Engineer: The target is sulfurtransferase complex subunit TusB from Alteromonas: MLITISTPHLSATDKQFLTAAFEQTTSDIRVIFNGDGVYAPTLNGTFFDTLAHLEENESAQRFAYVSSDAVTRGACIPEHITPISYSEFAAISTKHKHWVSLS

The starting antibody Fv, numbered sequentially along each chain, is: VH: QVQLVESGGGVVQPGRSLRLSCASSGFTLSDYSMHWVRQPPGKGLEWVAFIFYGRSLKYYSDSVKGRFTISRDNSKNTVYLQMNSLRAEDTALYYCARYRTRSRRYLVLGYWGQGTLVTVSS VL: EIVLTQSPSSLSASVQDRVTITCRASQVITNKLAWFQQKPGKAPKLLIYAGSTLQSGVPSRFRGSGSGTDFTLTISSLQPEDFATYYCQQYFLLIYTFGGGTKVDIK

This is the structural model for those sequences.
């Protein structure tokens, strides 16, 4: 499942969805912050760190942000979140059957 | 048998430092995130600090942020709480705590030590 | 910050009474709520987690219910060993918070 976050603030429903998704053992989850969503990891840092704590995949890099969107906005992104290009974003999107946009 | 034993508590003056230790046995410490929770005498429970099992991730309550540092030495099966610039309001029984199971989906504190008392008074 | 409002702060009850304690969260925490029992001079003991799941070794007279923001601990038939202070605790976020506690005194 690919989850894109393009909003700086998460609703209670968004947090419930993300928590449920990360608790399911059969889900192959990738979370990408794009657009205004590049602010979300910092504004909701404790929540995303809680999701990372639910992570059981040893090699998984579940969280990424689009670096051009962060540079354009002057956003500061936590060091553990991987910067990607839009071409890398496109490549990732082809690997997932399901795509959910949180906006 | 899971066991947690806190030590290093004592009576100190305001502005001084203490280092608490939490010795663990009966499990592999490197598999678990660990917490410190305190209880002032006659009062309720207050969460203090968290250290992640994997990444260098730590959280602190606002009341201790900037003064306390949680750390771990997995080779010694020990978690530490370095307490600097102690204040009267830091007087409490300090517990270390571990999750109920190895599964990270159940982030509930299932195992607690007996606690070590810290008294900050002039 | 997730604030847990626990009520009542204290109560007195007779052996075999039904006791109900409530915990309200300031935001939705799904079922990520635990109940602890603490006796004087002892560490807290986990009773219930995931809102309603009974911890191994805990008597079946203890029952947890609720999800979202409103949670209840019920003791169906209070026993002499049940007088203690009870705490709710949320683990929805890694910055944990506890309710203020409910002291249960036996008449």
């Amino acid at each position: 499942m690919l989850i894109t976050i393009s909003t700086p603030h998460l609703s209670a429903t968004d947090k419930q969805f993300l928590t449920a998704a990360f608790e399911q053992t059969t889900s192959d989850i990738r979370v990408i912050f794009n657009g205004d969503g590049v602010y979300a990891p910092t504004l909701n840092g404790t929540f995303f760190d809680t999701l990372a704590h639910l992570e059981e995949n040893e090699s998984a890099q579940r969280f990424a942000y689009v670096s051009s969107d962060a540079v354009t906005r002057g956003a500061c992104i936590p060091e553990h979140i991987t910067p990607i290009s839009y071409s890398e974003f496109a490549a990732i999107s082809t690997k997932h059957k399901h795509w959910v946009s949180l906006s | 048998q899971v066991q947690l034993v806190e030590s290093g508590g004592g009576v100190v003056q305001p502005g001084r430092s203490l280092r608490l230790s939490c010795a663990s046995s009966g499990f592999t410490l490197s598999d678990y995130s660990m917490h410190w929770v305190r209880q002032p005498p006659g009062k309720g429970l207050e969460w203090v600090a968290f250290i992640f099992y994997g990444r260098s991730l730590k959280y602190y309550s606002d009341s201790v942020k900037g003064r306390f540092t949680i750390s771990r030495d997995n080779s010694k099966n020990t978690v530490y709480l370095q307490m600097n610039s102690l204040r009267a309001e830091d007087t409490a029984l300090y517990y270390c705590a571990r999750y109920r199971t190895r599964s990270r989906r159940y982030l509930v504190l299932g195992y607690w030590g007996q606690g070590t008392l810290v008294t900050v008074s002039s | 910050e997730i604030v847990l409002t626990q009520s009542p702060s204290s109560l007195s009850a007779s052996v075999q009474d039904r006791v109900t304690i409530t915990c309200r969260a300031s935001q939705v925490i799904t079922n990520k709520l635990a109940w602890f029992q603490q006796k004087p001079g002892k560490a807290p003991k986990l009773l219930i987690y995931a809102g309603s799941t009974l911890q191994s070794g805990v008597p079946s007279r203890f029952r947890g219910s609720g999800s979202g923001t409103d949670f209840t601990l019920t003791i169906s038939s209070l026993q002499p060993e049940d007088f203690a202070t009870y705490y709710c605790q949320q683990y929805f976020l890694l910055i944990y918070t506890f309710g203020g506690g409910t002291k249960v005194d036996i008449k």

Analyst: All structures and binding outcomes here are predictions, with no measured affinities behind them.

Engineer: What does light L93I/L94V do?

Analyst: It scores below the parent sequence. In CDR-L3, I93 only grazes target F47, where leucine rested. V94 keeps its backbone hydrogen bond and contact with target T50 but loses D49 and H53, suggesting that leucine's reach matters.

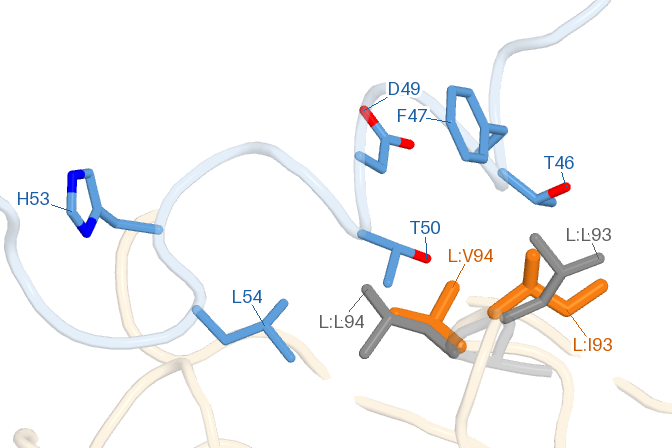
Light L93I/L94V near target F47, T50 and H53, with old side chains gray, new ones orange and target residues blue. Only one of the repeated predictions is pictured each time, with dashes for its possible hydrogen bonds; the text counts only contacts that most of the models share.

Engineer: And heavy Y59N with light L94Y?

Analyst: This mutant is predicted to weaken binding sharply, and its placement is uncertain. Heavy Y59 in CDR-H2 hydrogen-bonds to target D49 and the G45 and T46 backbone. Asparagine may fall short, or tyrosine may crowd light position 94.

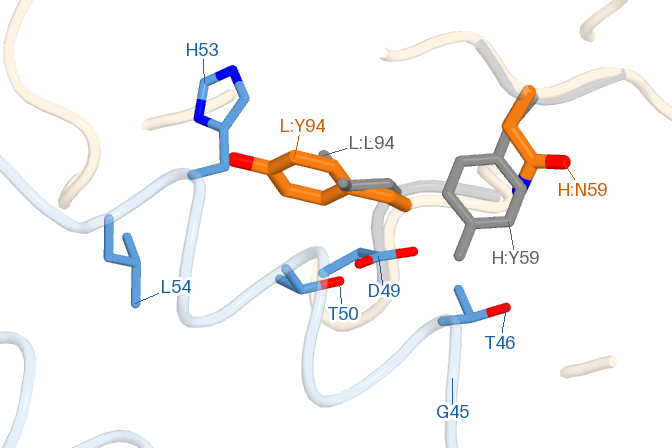
Heavy Y59N and light L94Y, overlaid on the parent's pose, near target T46, D49 and H53.

Engineer: How about heavy S103K with light K32Y?

Analyst: It is predicted to be neutral, so the parent sequence stays. In CDR-L1, Y32 trades a salt bridge with target E23 for a hydrogen bond and contact with T19, perhaps an even exchange. Heavy 103 remains peripheral.

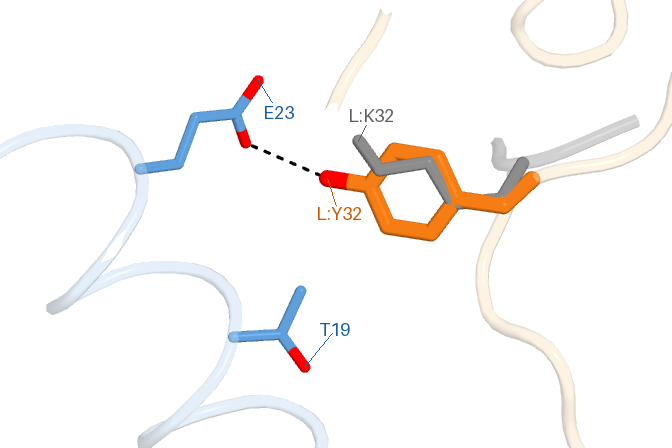
Light K32Y beside target T19 and E23.

Engineer: What happens with heavy R55F/S103T?

Analyst: It comes out far behind in the prediction, without a reliable complex. R55 in CDR-H2 lies against target H80, and phenylalanine removes a flexible, charged group there. The effect of S103T, near target E56, can't be separated.

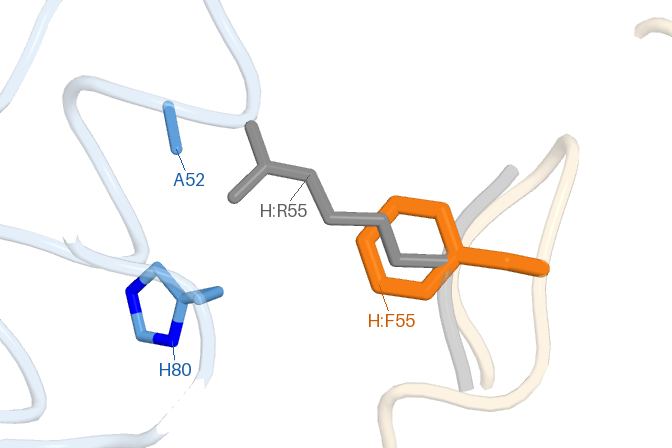
Heavy R55F, overlaid on the parent's pose, near target A52 and H80.

Engineer: Heavy S33R with light I95S?

Analyst: The pair is expected to hurt badly, and docking is unresolved. Small S33 in CDR-H1 hydrogen-bonds to target H53, where arginine may not fit. Light I95S also removes a hydrophobic side chain from target T46.

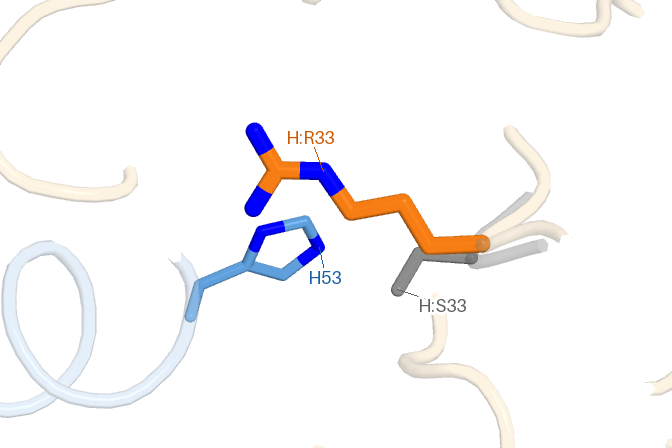
Heavy S33R, overlaid on the parent's pose, beside target H53.

Engineer: What about heavy Y99E with light F92W?

Analyst: That is predicted to be deleterious, with no dependable pose. Glutamate replaces a CDR-H3 ring lying against target H53 with a charge, while tryptophan adds bulk where light F92 meets target T19. Either could be responsible.

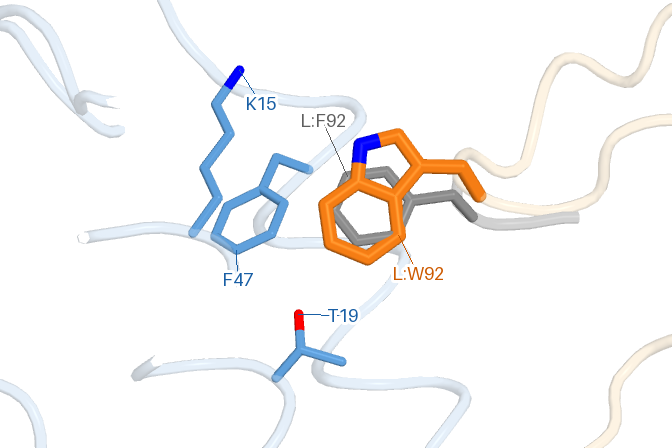
Light F92W near target K15, T19 and F47.

Engineer: And heavy R105G with light F92Y?

Analyst: This scores below the parent sequence, and the new contacts are unclear. Glycine removes the arginine that hydrogen-bonds to the backbone of target E23, and tyrosine adds a hydroxyl near T19. Neither change is tested alone.

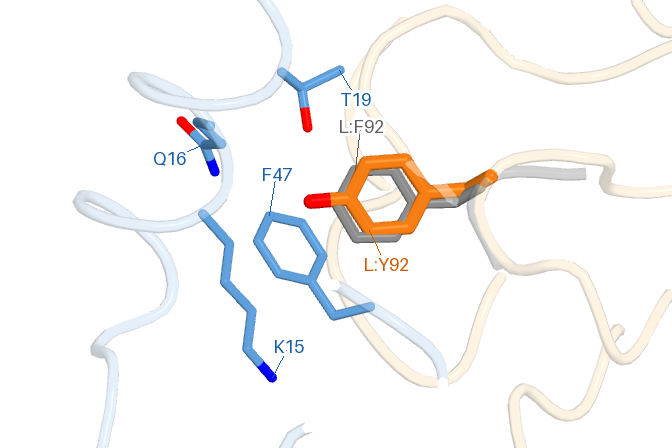
Light F92Y near target K15, Q16, T19 and F47.

Engineer: How does light T30V/L93F fare?

Analyst: It falls far behind in the prediction and finds no settled position. Valine keeps threonine's shape beside target Q16 but loses its hydroxyl. A rigid phenylalanine may fit against target F47 less well than leucine.

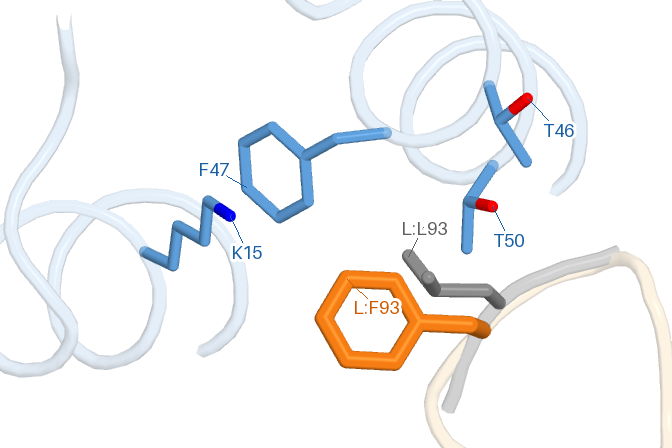
Light L93F near target T46, F47 and T50.

Engineer: Heavy F50S/L107I with light V28E/L93W?

Analyst: Predicted binding weakens greatly, and the geometry is uncertain. Heavy F50 and L107 both flank target H53, so shrinking one and reshaping the other may loosen that cradle. The light mutations add charge near target Q16 and bulk near F47.

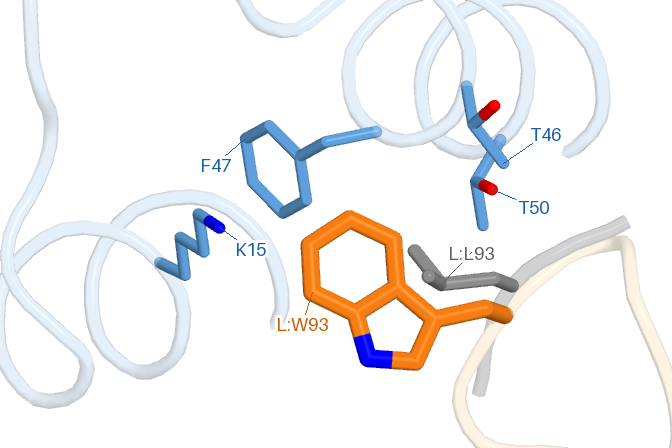
Light L93W near target T46, F47 and T50.

Engineer: What about heavy Y53W/R55T/R105Q with light K32F?

Analyst: These are expected to hurt, and no trustworthy pose emerges. Heavy R105 and light K32 both engage target E23, so losing their positive charges may be costly. The other mutations enlarge a ring near target E55 and shorten the side chain against H80.

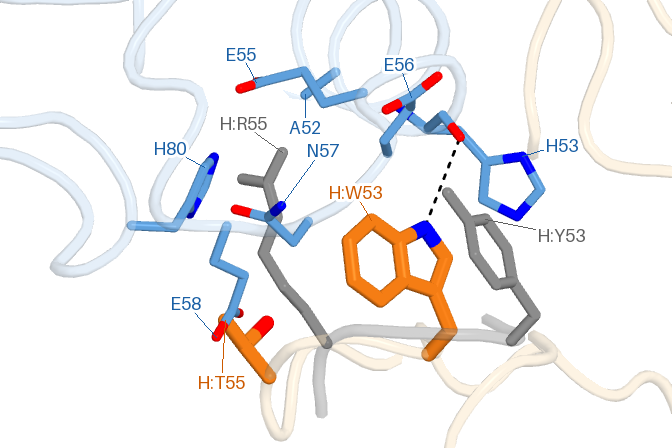
Heavy Y53W/R55T near target H53, E55 and H80.

Engineer: And heavy F50Y/F52P/L57K with light L93D?

Analyst: The mutant scores below the parent sequence, with its orientation in doubt. Both phenylalanines border target H53, and proline may also distort CDR-H2. Lysine could pair with target D49, but aspartate seems a poor neighbor for hydrophobic F47.

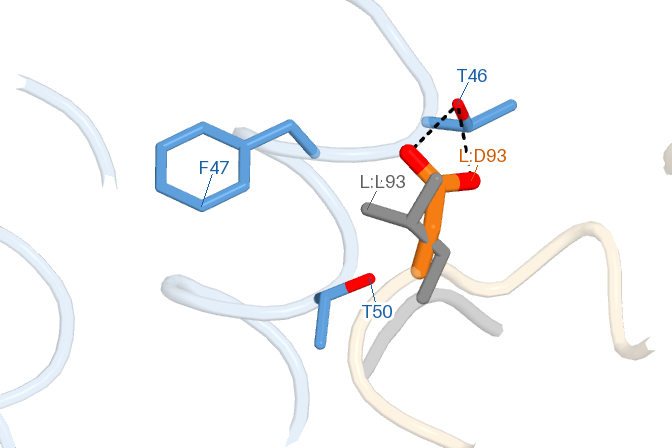
Light L93D near target T46, F47 and T50.

Engineer: How about heavy F50Q/L57K with light L93T/L94N?

Analyst: It is predicted to be strongly deleterious and cannot be placed reliably. Hydrophobic side chains against target H53, D49, F47 and T50 all become polar or charged, probably sacrificing buried surface.

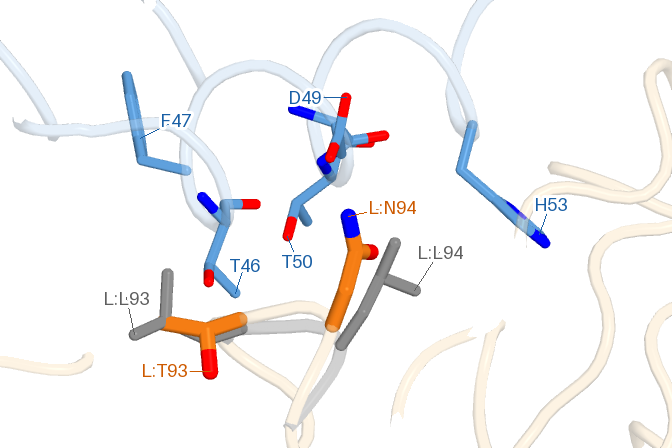
Light L93T/L94N, overlaid on the parent's pose, near target F47, T50 and H53.

Engineer: What does heavy S56D with light T30I do?

Analyst: It comes out ahead in the prediction and becomes the parent sequence. Light I30 keeps target Q16 and adds T19, while light F92 gains target K15 and light L93 gains T46. Heavy Y59 loses its hydrogen bond to target T46's backbone. Neither residue at heavy 56 makes a steady contact, so isoleucine's larger nonpolar surface is the likelier, though unproven, cause.

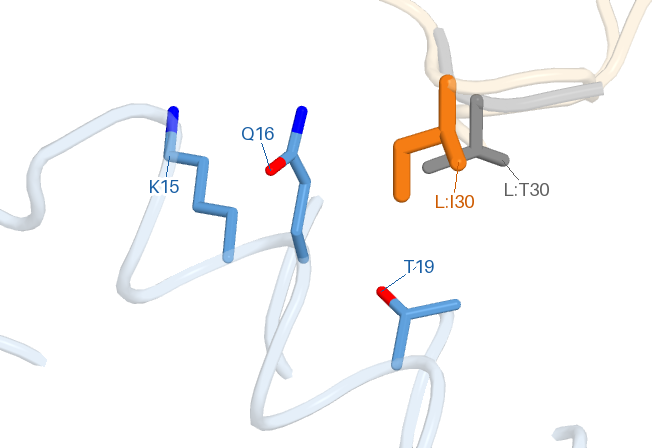
Light T30I beside target K15, Q16 and T19.

Engineer: And heavy R55N with light L94N?

Analyst: This scores far below the new parent sequence, with no clear docking. In that parent, R55 forms a salt bridge with target D49 and a hydrogen bond to H80. Asparagine lacks its charge and reach, and at light 94 it offers less nonpolar surface to target T50 and H53.

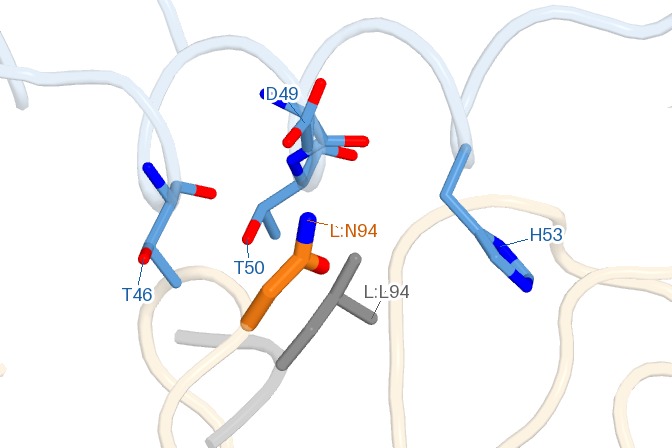
Light L94N, overlaid on the parent's pose, near target D49, T50 and H53.

Engineer: What about heavy T101R/R102Y/R105G/G110A?

Analyst: This CDR-H3 mutant is predicted to strengthen binding, and all its mutations carry forward. R101 hydrogen-bonds to the backbone of target L54, which threonine didn't reach. Y102 and A110 make no lasting contacts. Heavy F52 gains target E58 and heavy Y53 gains E56 and N57, while heavy R104 leaves target H53. G105 gives up the hydrogen bond to target E23, so that bond appears dispensable in this combination.

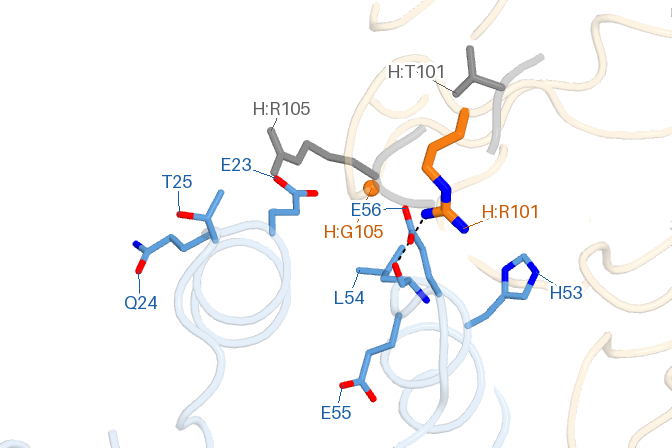
Heavy T101R/R105G near target E23, L54 and E56.

Engineer: And heavy Y106N with light I95V?

Analyst: The pair is predicted to be beneficial and is kept. Heavy N106 drops tyrosine's marginal contact with target E23, and light V95 only brushes T46, where isoleucine sat closely. The contacts don't explain the gain.

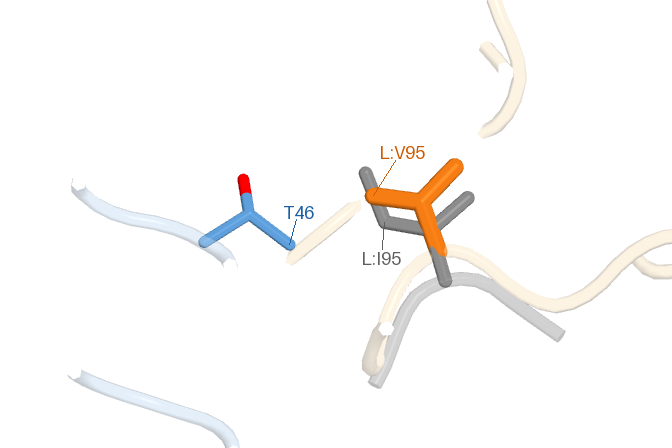
Light I95V beside target T46.

Engineer: Which design is best overall?

Analyst: That last mutant, which scores far above the start and has a confidently predicted interface. It carries heavy S56D/T101R/R102Y/R105G/Y106N/G110A and light T30I/I95V: VH: QVQLVESGGGVVQPGRSLRLSCASSGFTLSDYSMHWVRQPPGKGLEWVAFIFYGRDLKYYSDSVKGRFTISRDNSKNTVYLQMNSLRAEDTALYYCARYRRYSRGNLVLAYWGQGTLVTVSS VL: EIVLTQSPSSLSASVQDRVTITCRASQVIINKLAWFQQKPGKAPKLLIYAGSTLQSGVPSRFRGSGSGTDFTLTISSLQPEDFATYYCQQYFLLVYTFGGGTKVDIK

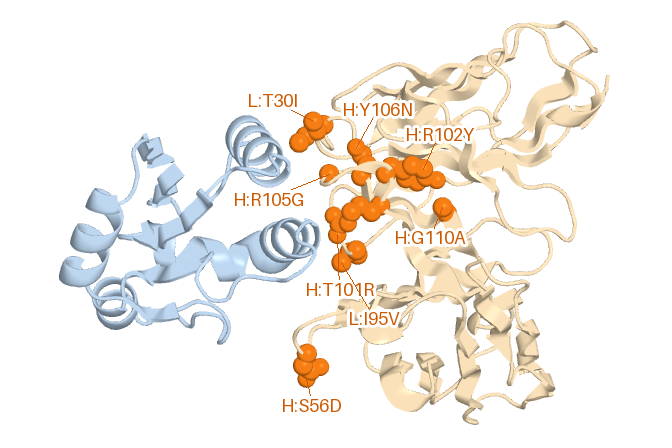
The final complex, with the target pale blue, the binder pale orange and side chains that differ from the start as orange spheres.

Engineer: What does this target want from a binder?

Analyst: The predictions favor enclosing target H53 with a small hydrogen-bonding residue at heavy 33, aromatics at heavy 50, 52, 53 and 99, and leucines at heavy 107 and light 94. Along the target's helices, they favor hydrophobic light I30 against Q16 and T19, light F92 against K15 and F47, and light L93 against T46 and F47.

Polar anchors surround this core. Heavy R55 pairs with target D49 and E58, heavy Y59 hydrogen-bonds to D49, and heavy R101 and Y53 reach the target backbone around L54 to E58. Light K32 pairs with target E23, though tyrosine appears tolerated.

The predictions disfavor replacing light L93 or L94, removing heavy R55, and crowding or stripping the pocket around target H53. Every mutant combines several changes, so these preferences for individual positions remain inferences.